User: The target is a plasmid stabilization system protein from an unclassified Methanothrix: MSYDVLLSDAVSDYLKSQDRSRQKDILKHLYEMKVDPFKGDVMRLKPPLQRLYRKRIGSDRLLFSIRGEDVYLELMGDRSQIHGLAKRLERNRG

The starting nanobody is: QVQLQESGGGLVQAGGSLRLSCAASGTTFSSNTMGWYRQAPGKEREFVAAIWSDGGTNYADSVKGRFTISRDNAKNTVYLQMNSLKPEDTAVYYCAVLRINYRLGALDAYWGQGTQVTVSS

Computed backbone of the complex, before any changes:
Amino acid sequence: MSYDVLLSDAVSDYLKSQDRSRQKDILKHLYEMKVDPFKGDVMRLKPPLQRLYRKRIGSDRLLFSIRGEDVYLELMGDRSQIHGLAKRLERNRG
Amino acid sequence: QVQLQESGGGLVQAGGSLRLSCAASGTTFSSNTMGWYRQAPGKEREFVAAIWSDGGTNYADSVKGRFTISRDNAKNTVYLQMNSLKPEDTAVYYCAVLRINYRLGALDAYWGQGTQVTVSS
Repeated sequence: MSYDVLLSDAVSDYLKSQDRSRQKDILKHLYEMKVDPFKGDVMRLKPPLQRLYRKRIGSDRLLFSIRGEDVYLELMGDRSQIHGLAKRLERNRG
Repeated sequence: QVQLQESGGGLVQAGGSLRLSCAASGTTFSSNTMGWYRQAPGKEREFVAAIWSDGGTNYADSVKGRFTISRDNAKNTVYLQMNSLKPEDTAVYYCAVLRINYRLGALDAYWGQGTQVTVSS
């Protein structure tokens, strides 16, 4: 089984801003998620952020959600940025 | 349009070697990322290796040092050399074209039909 992996504009922009070596490393992890979104260091966030999962990719963190066979890559950034971004994302929902 | 044909699978003793080939047809082979995945009975399909258009490679941790992905752009073919095979490498191996579509915001994988590799103890 494979998932449809979809990138938000924020994740696309983050990936494009990385140098080539870093892009390949990130893409390798995303291609793993195509068949197993929970591979590696993944945790579900606590309420009120429980619709999100966080995946560690080296020094980066990737926030994603899953609906059926769709994996939505919501935000990506370093550890210090991602917590604040996750809170803003959930506040803007409500 | 890309069509993928895997070959080279079979039965081999543990510790042995096999070389998988995947012939691709289409005008975009040399510009694409190519990969191998595998699926063992009762398990989810898993990533094995990727080779980018510039020749850079990445591997799953479980196969590093034992498997080598390579490409021959003149033949539109990607290879997976598998050495020091273990019973846990038994799976159907799938060749894939891997694309990122920034305009649509999607990661795409286009799969071949698969070739069976069986490693006996």

Where do they meet?

Reply: The nanobody's framework and CDR2 cover a target helix bearing Lys24, Leu27, Lys28, Tyr31 and Val35. CDR3 pairs with the target strand from Val5 to Leu7 and reaches target Ser12, Leu15 and Lys16. Numbering is sequential along each chain. All structures and binding effects here are computed, not measured.

User: What does G56S+L107I do to the nanobody?

Reply: It is predicted to strengthen binding and becomes the baseline. In CDR2, Ser56 hydrogen-bonds to target Lys24, which glycine only grazed. In CDR3, Ile107 keeps leucine's backbone bonds to target Val5 and Lys34 and its packing against Val5, Leu30 and Tyr31, adding Leu7. Binder Ile100 also gains target Leu27. Either mutation could be responsible.

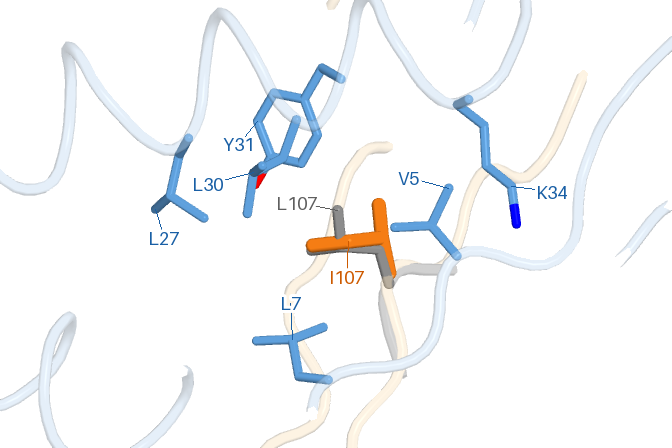
L107I near target Val5, Leu7, Leu30 and Tyr31, with the old side chain gray, the new one orange and target residues blue. Dashes in these pictures mark polar contacts in a single prediction; only those that persist from model to model count as bonds in the text.

User: And A106T, in CDR3?

Reply: The calculation favors it, so it joins the baseline. Both residues only brush target Val5, Leu6 and Leu7, so contacts don't explain the gain. Threonine's preference for extended backbones may help the strand pairing.

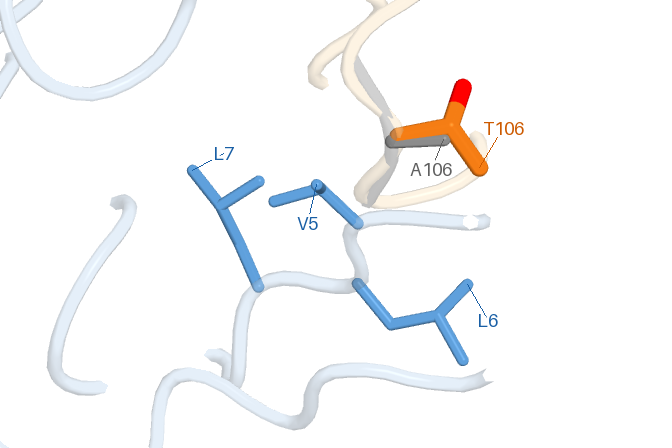
A106T beside target Val5, Leu6 and Leu7.

User: What about W52E+N101D?

Reply: Predicted affinity is about unchanged, and the baseline stays. CDR2's Trp52 lies against target Lys24, Leu27 and Tyr31; glutamate keeps only Tyr31 but adds a hydrogen bond to it. Position 101 in CDR3 makes no lasting contact either way.

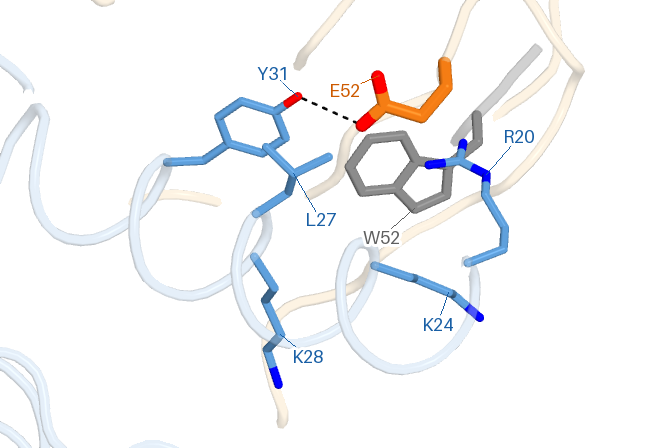
W52E with target Lys24, Leu27 and Tyr31.

User: How does T106W+I107E fare?

Reply: It is predicted to be severely damaging, with no reliable binding arrangement. Glutamate would put a charge among target Val5, Leu7, Leu30 and Tyr31, and tryptophan might crowd the strand, but their effects can't be separated.

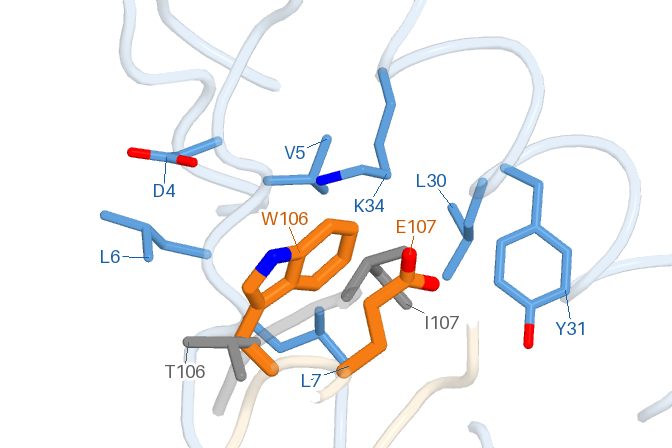
T106W+I107E near target Val5, Leu6, Leu7, Leu30 and Tyr31.

User: What happens with Y102D+T106N?

Reply: The pair is expected to reduce affinity sharply. CDR3's Tyr102 rests against target Ser12, Leu15 and Lys16, and the short, charged aspartate loses all three. That seems the likelier cause, since Asn106 gains contact with target Leu6.

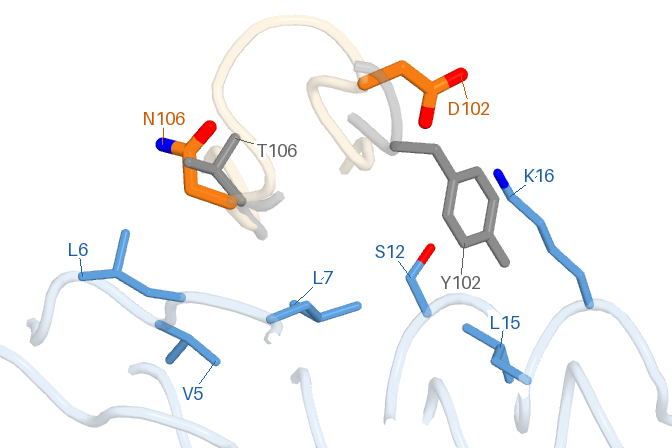
Y102D+T106N with target Leu6, Ser12, Leu15 and Lys16.

User: And W52F+Y102R?

Reply: The calculation strongly disfavors it. Phe52 keeps tryptophan's three target partners, whereas Arg102 holds none of tyrosine's. Suspicion falls on the arginine, which may be repelled by target Lys16, though neither mutation is isolated.

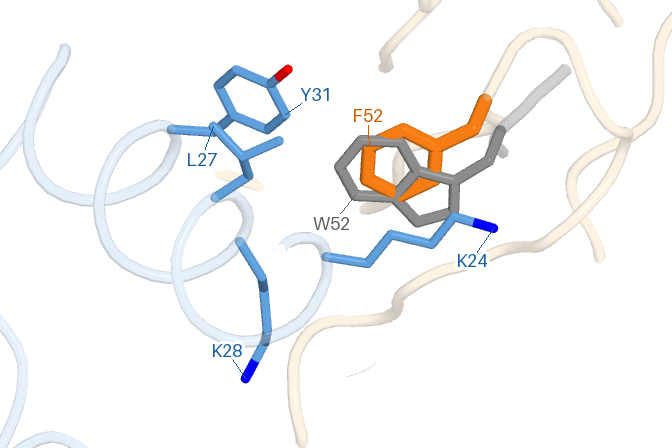
W52F against target Lys24, Leu27 and Tyr31.

User: What does L98E+Y102I do?

Reply: It is predicted to destabilize the complex greatly, and the model cannot place the nanobody with confidence. CDR3's Leu98 normally offers a nonpolar surface to target Tyr31. Adding charge there could be costly, as could losing the ring at 102.

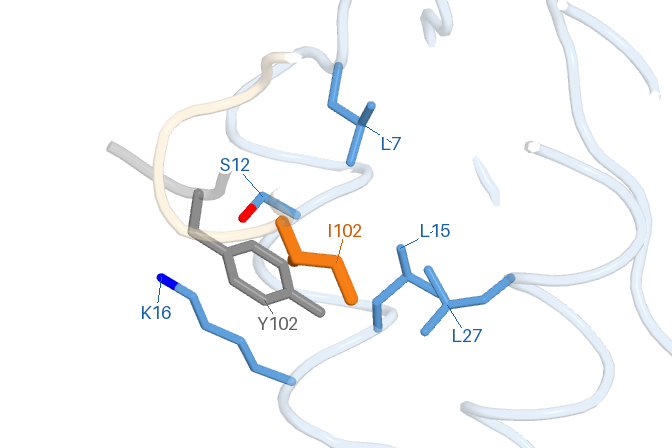
Y102I near target Ser12, Leu15 and Lys16.

User: How about Y59K+I100S?

Reply: Binding is predicted to weaken drastically, leaving no trustworthy structure. Serine removes the hydrocarbon that CDR3's Ile100 sets against target Leu27. In CDR2, lysine brings a like charge near target Lys28, which Tyr59 only skims. Both might contribute.

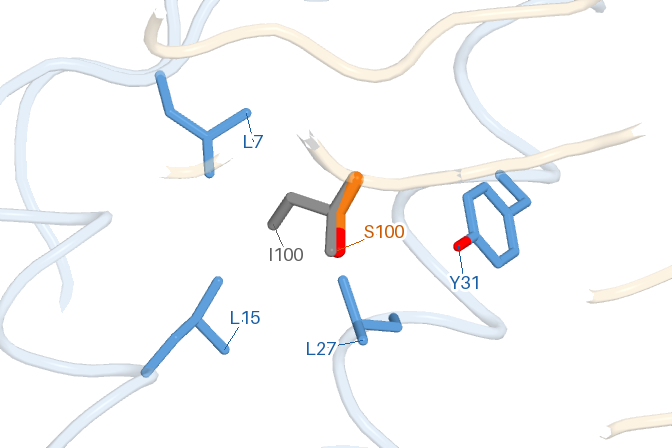
I100S near target Leu7, Leu15, Leu27 and Tyr31.

User: What about W52Y alone?

Reply: A large drop in affinity is expected. The nanobody shifts, with Tyr52 keeping target Tyr31 but trading Lys24 and Leu27 for Lys28 and Glu32. Framework Tyr37 loses its hydrogen bond to the target's Tyr31 backbone, and both it and framework Arg45 leave target Val35. Even a ring-for-ring swap can apparently unseat distant contacts.

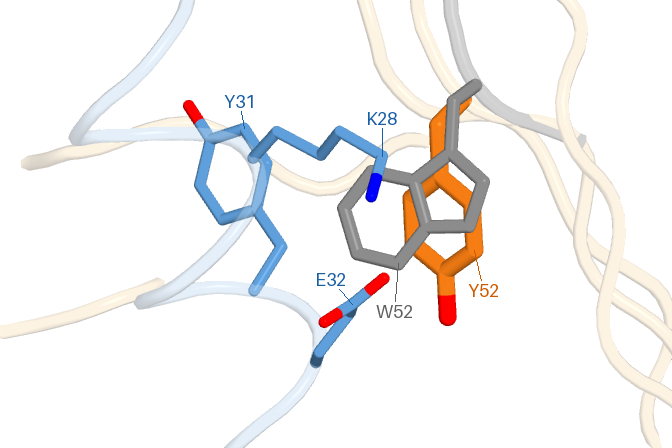
W52Y with target Lys28, Tyr31 and Glu32, the old binder laid onto the new pose.

User: And W52E alone?

Reply: It is predicted to be tolerated, with no gain, so the baseline stands. Glu52 again hydrogen-bonds to target Tyr31, binder Thr33 and Ala50 close against that ring, and binder Asn58 bonds to the target's Lys24 backbone. These gains seem to offset losing tryptophan's wider coverage, binder Phe47's contact with target Lys28, and the bonds from binder Asp54 and Ser56 to Lys24.

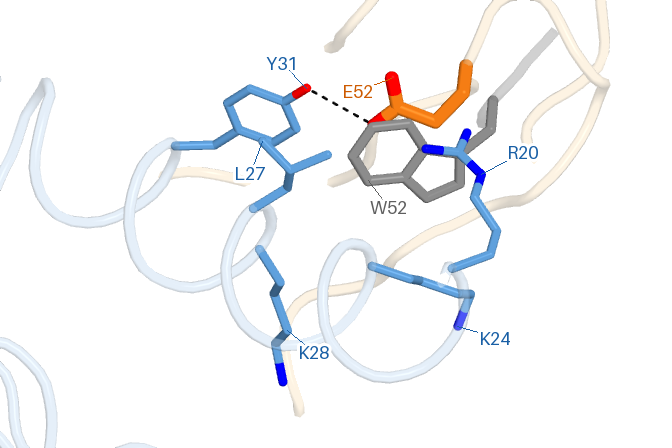
W52E among target Lys24, Leu27, Lys28 and Tyr31.

User: What if the trial is W52E+I107L?

Reply: This is expected to enhance affinity, and both mutations enter the baseline. Glu52 engages target Tyr31 as before, while binder Ser56 now rests against target Lys24. The restored Leu107 gives up target Leu7 but lies against Lys34. Since W52E alone is neutral, leucine appears to fit better alongside Glu52, though it may not without it.

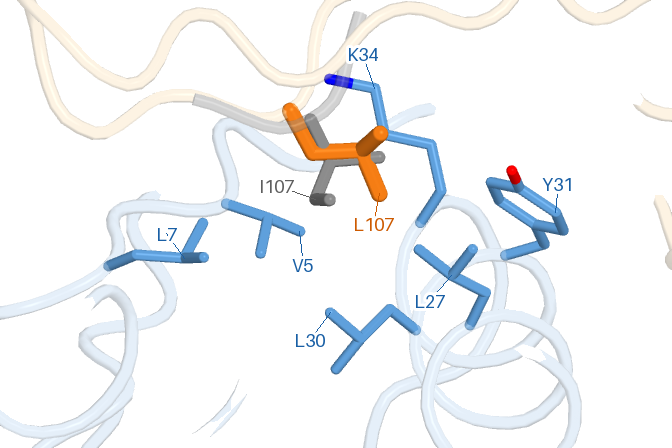
I107L with target Val5, Leu7, Leu30, Tyr31 and Lys34.

User: What does I100T do?

Reply: The calculation disfavors it heavily and finds no dependable placement. Threonine keeps isoleucine's branching but is smaller and polar, which suggests that target Leu27 needs a substantial nonpolar partner. That also fits the trial containing I100S.

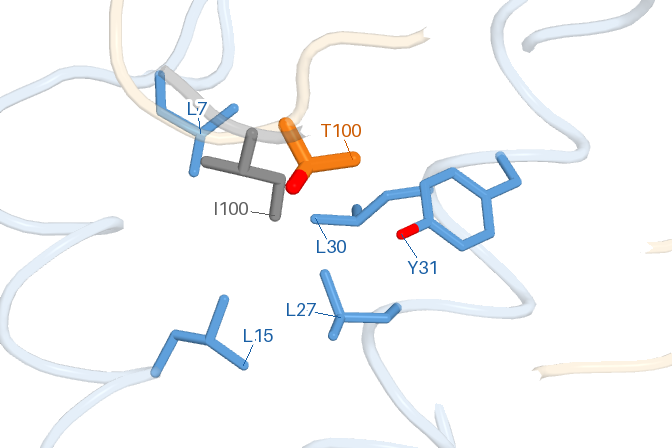
I100T near target Leu7, Leu15, Leu27 and Tyr31.

User: And T106V?

Reply: Predicted binding holds level, and Thr106 stays. Valine makes firmer contact with target Leu6, while binder Ser56 and Ile100 lose target Lys24 and Leu27. Branched shape, more than the hydroxyl, may be what counts here.

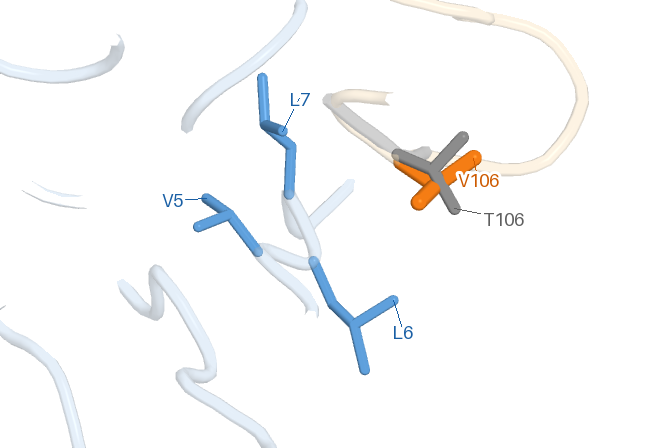
T106V beside target Val5, Leu6 and Leu7.

User: What about D54T+T57E, in CDR2?

Reply: Together they are predicted to weaken binding greatly. Thr54 loses aspartate's salt bridge to target Arg20, and binder Ser56 leaves target Lys24. Position 57 keeps its backbone bond to Lys24, so the missing salt bridge is a plausible but unproven cause.

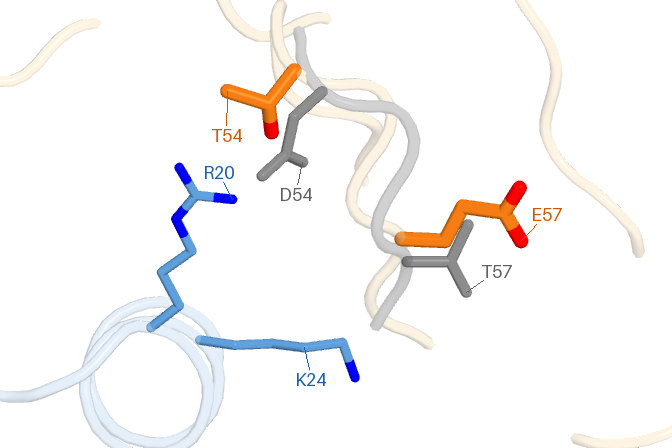
D54T+T57E with target Arg20 and Lys24.

User: How does D108T do?

Reply: The calculation is essentially indifferent, so Asp108 remains. Either residue at this CDR3 position only grazes target Lys34, suggesting that the charge adds little.

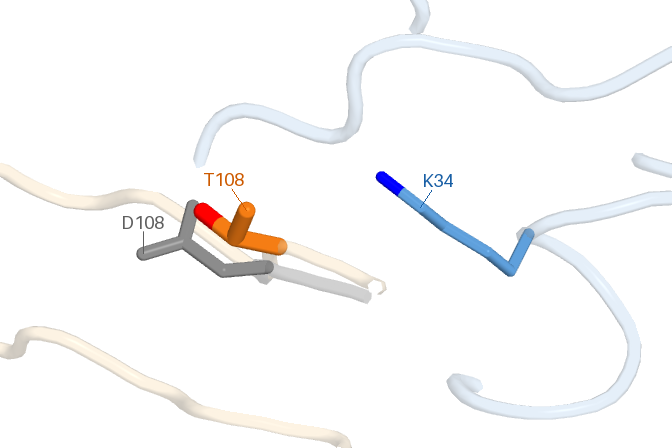
D108T near target Lys34.

User: And T33L, in CDR1?

Reply: It is predicted to be highly damaging. Leucine still touches target Tyr31, but binder Glu52 loses its hydrogen bond to that residue, and binder Asn58 its bond to the target's Lys24 backbone. The extra bulk probably disturbs the fit around the ring.

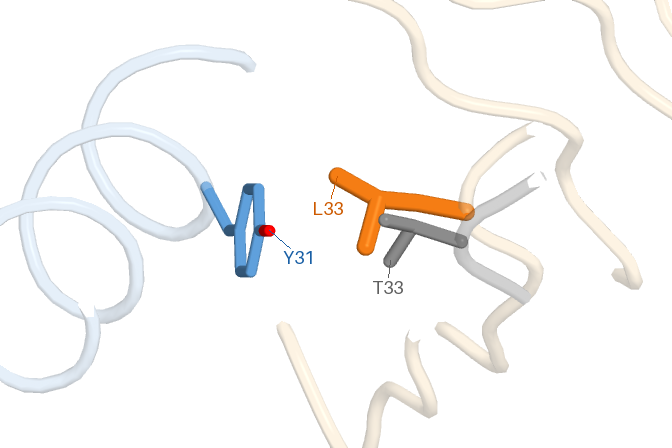
T33L against target Tyr31.

User: What does Y102W do?

Reply: It is predicted to be tolerated without benefit, so Tyr102 is kept. Tryptophan covers the same target Ser12, Leu15 and Lys16, consistent with this patch suiting a broad aromatic face.

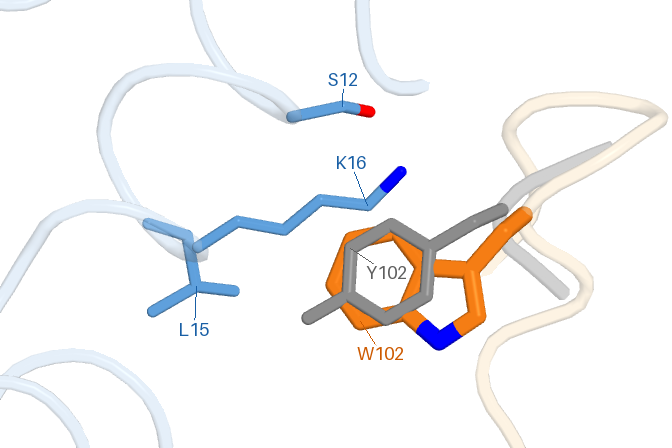
Y102W against target Ser12, Leu15 and Lys16.

User: And L107W?

Reply: This is predicted to destabilize the complex and is not kept. Tryptophan retains leucine's contacts, while binder Ser56 and Ile100 lose target Lys24 and Leu27. Those losses also accompany the neutral T106V and D108T, so contacts don't explain the decline. The ring may simply be too bulky.

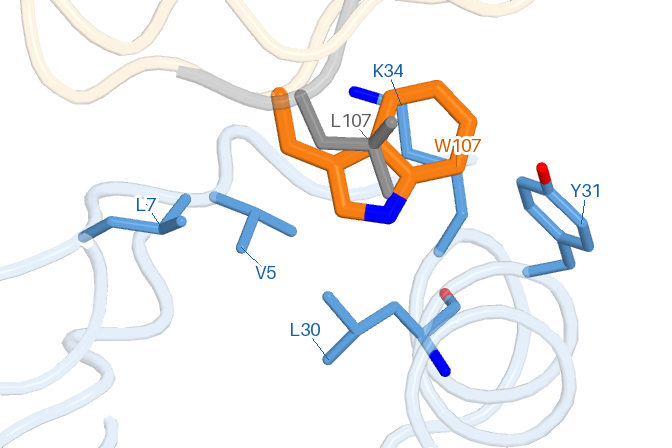
L107W among target Val5, Leu30, Tyr31 and Lys34.

User: Which design is best overall?

Reply: The one carrying W52E+G56S+A106T, with Leu107 restored. Its interface is modelled confidently, and it is predicted to bind far more strongly than the starting nanobody.

Its sequence is: QVQLQESGGGLVQAGGSLRLSCAASGTTFSSNTMGWYRQAPGKEREFVAAIESDGSTNYADSVKGRFTISRDNAKNTVYLQMNSLKPEDTAVYYCAVLRINYRLGTLDAYWGQGTQVTVSS

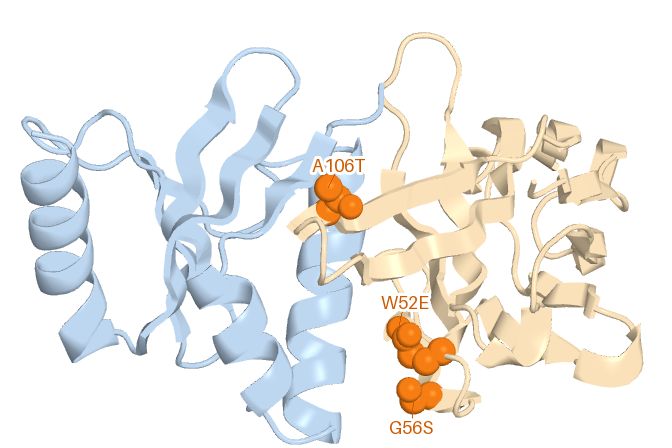
The final complex, with the target pale blue, the binder pale orange and side chains that differ from the start as orange spheres.

User: What does this target want from a binder?

Reply: The predictions favor a close fit around target Tyr31, supplied by binder Thr33, Phe47, Ala50, Leu98 and a hydrogen-bonding Glu52. Framework Tyr37, Arg45 and Trp111 cover nearby target Val35.

In CDR3, they favor backbone pairing from Gly105 and Leu107 to target Leu7 and Val5, with threonine or valine at 106 and a medium-sized aliphatic side chain at 107. Position 100 appears to need a nonpolar group for target Leu27, and 102 a tyrosine or tryptophan for target Ser12, Leu15 and Lys16. At the basic edge, the best design sets Asp54 against target Arg20, Ser56 against Lys24 and framework Asp61 against Lys28.

The clearest predicted liabilities are leucine at 33, tyrosine at 52, threonine at 100 and tryptophan at 107. Charge at 98, 102 or 107 and loss of Asp54 also look worth avoiding, though that evidence comes only from paired mutations.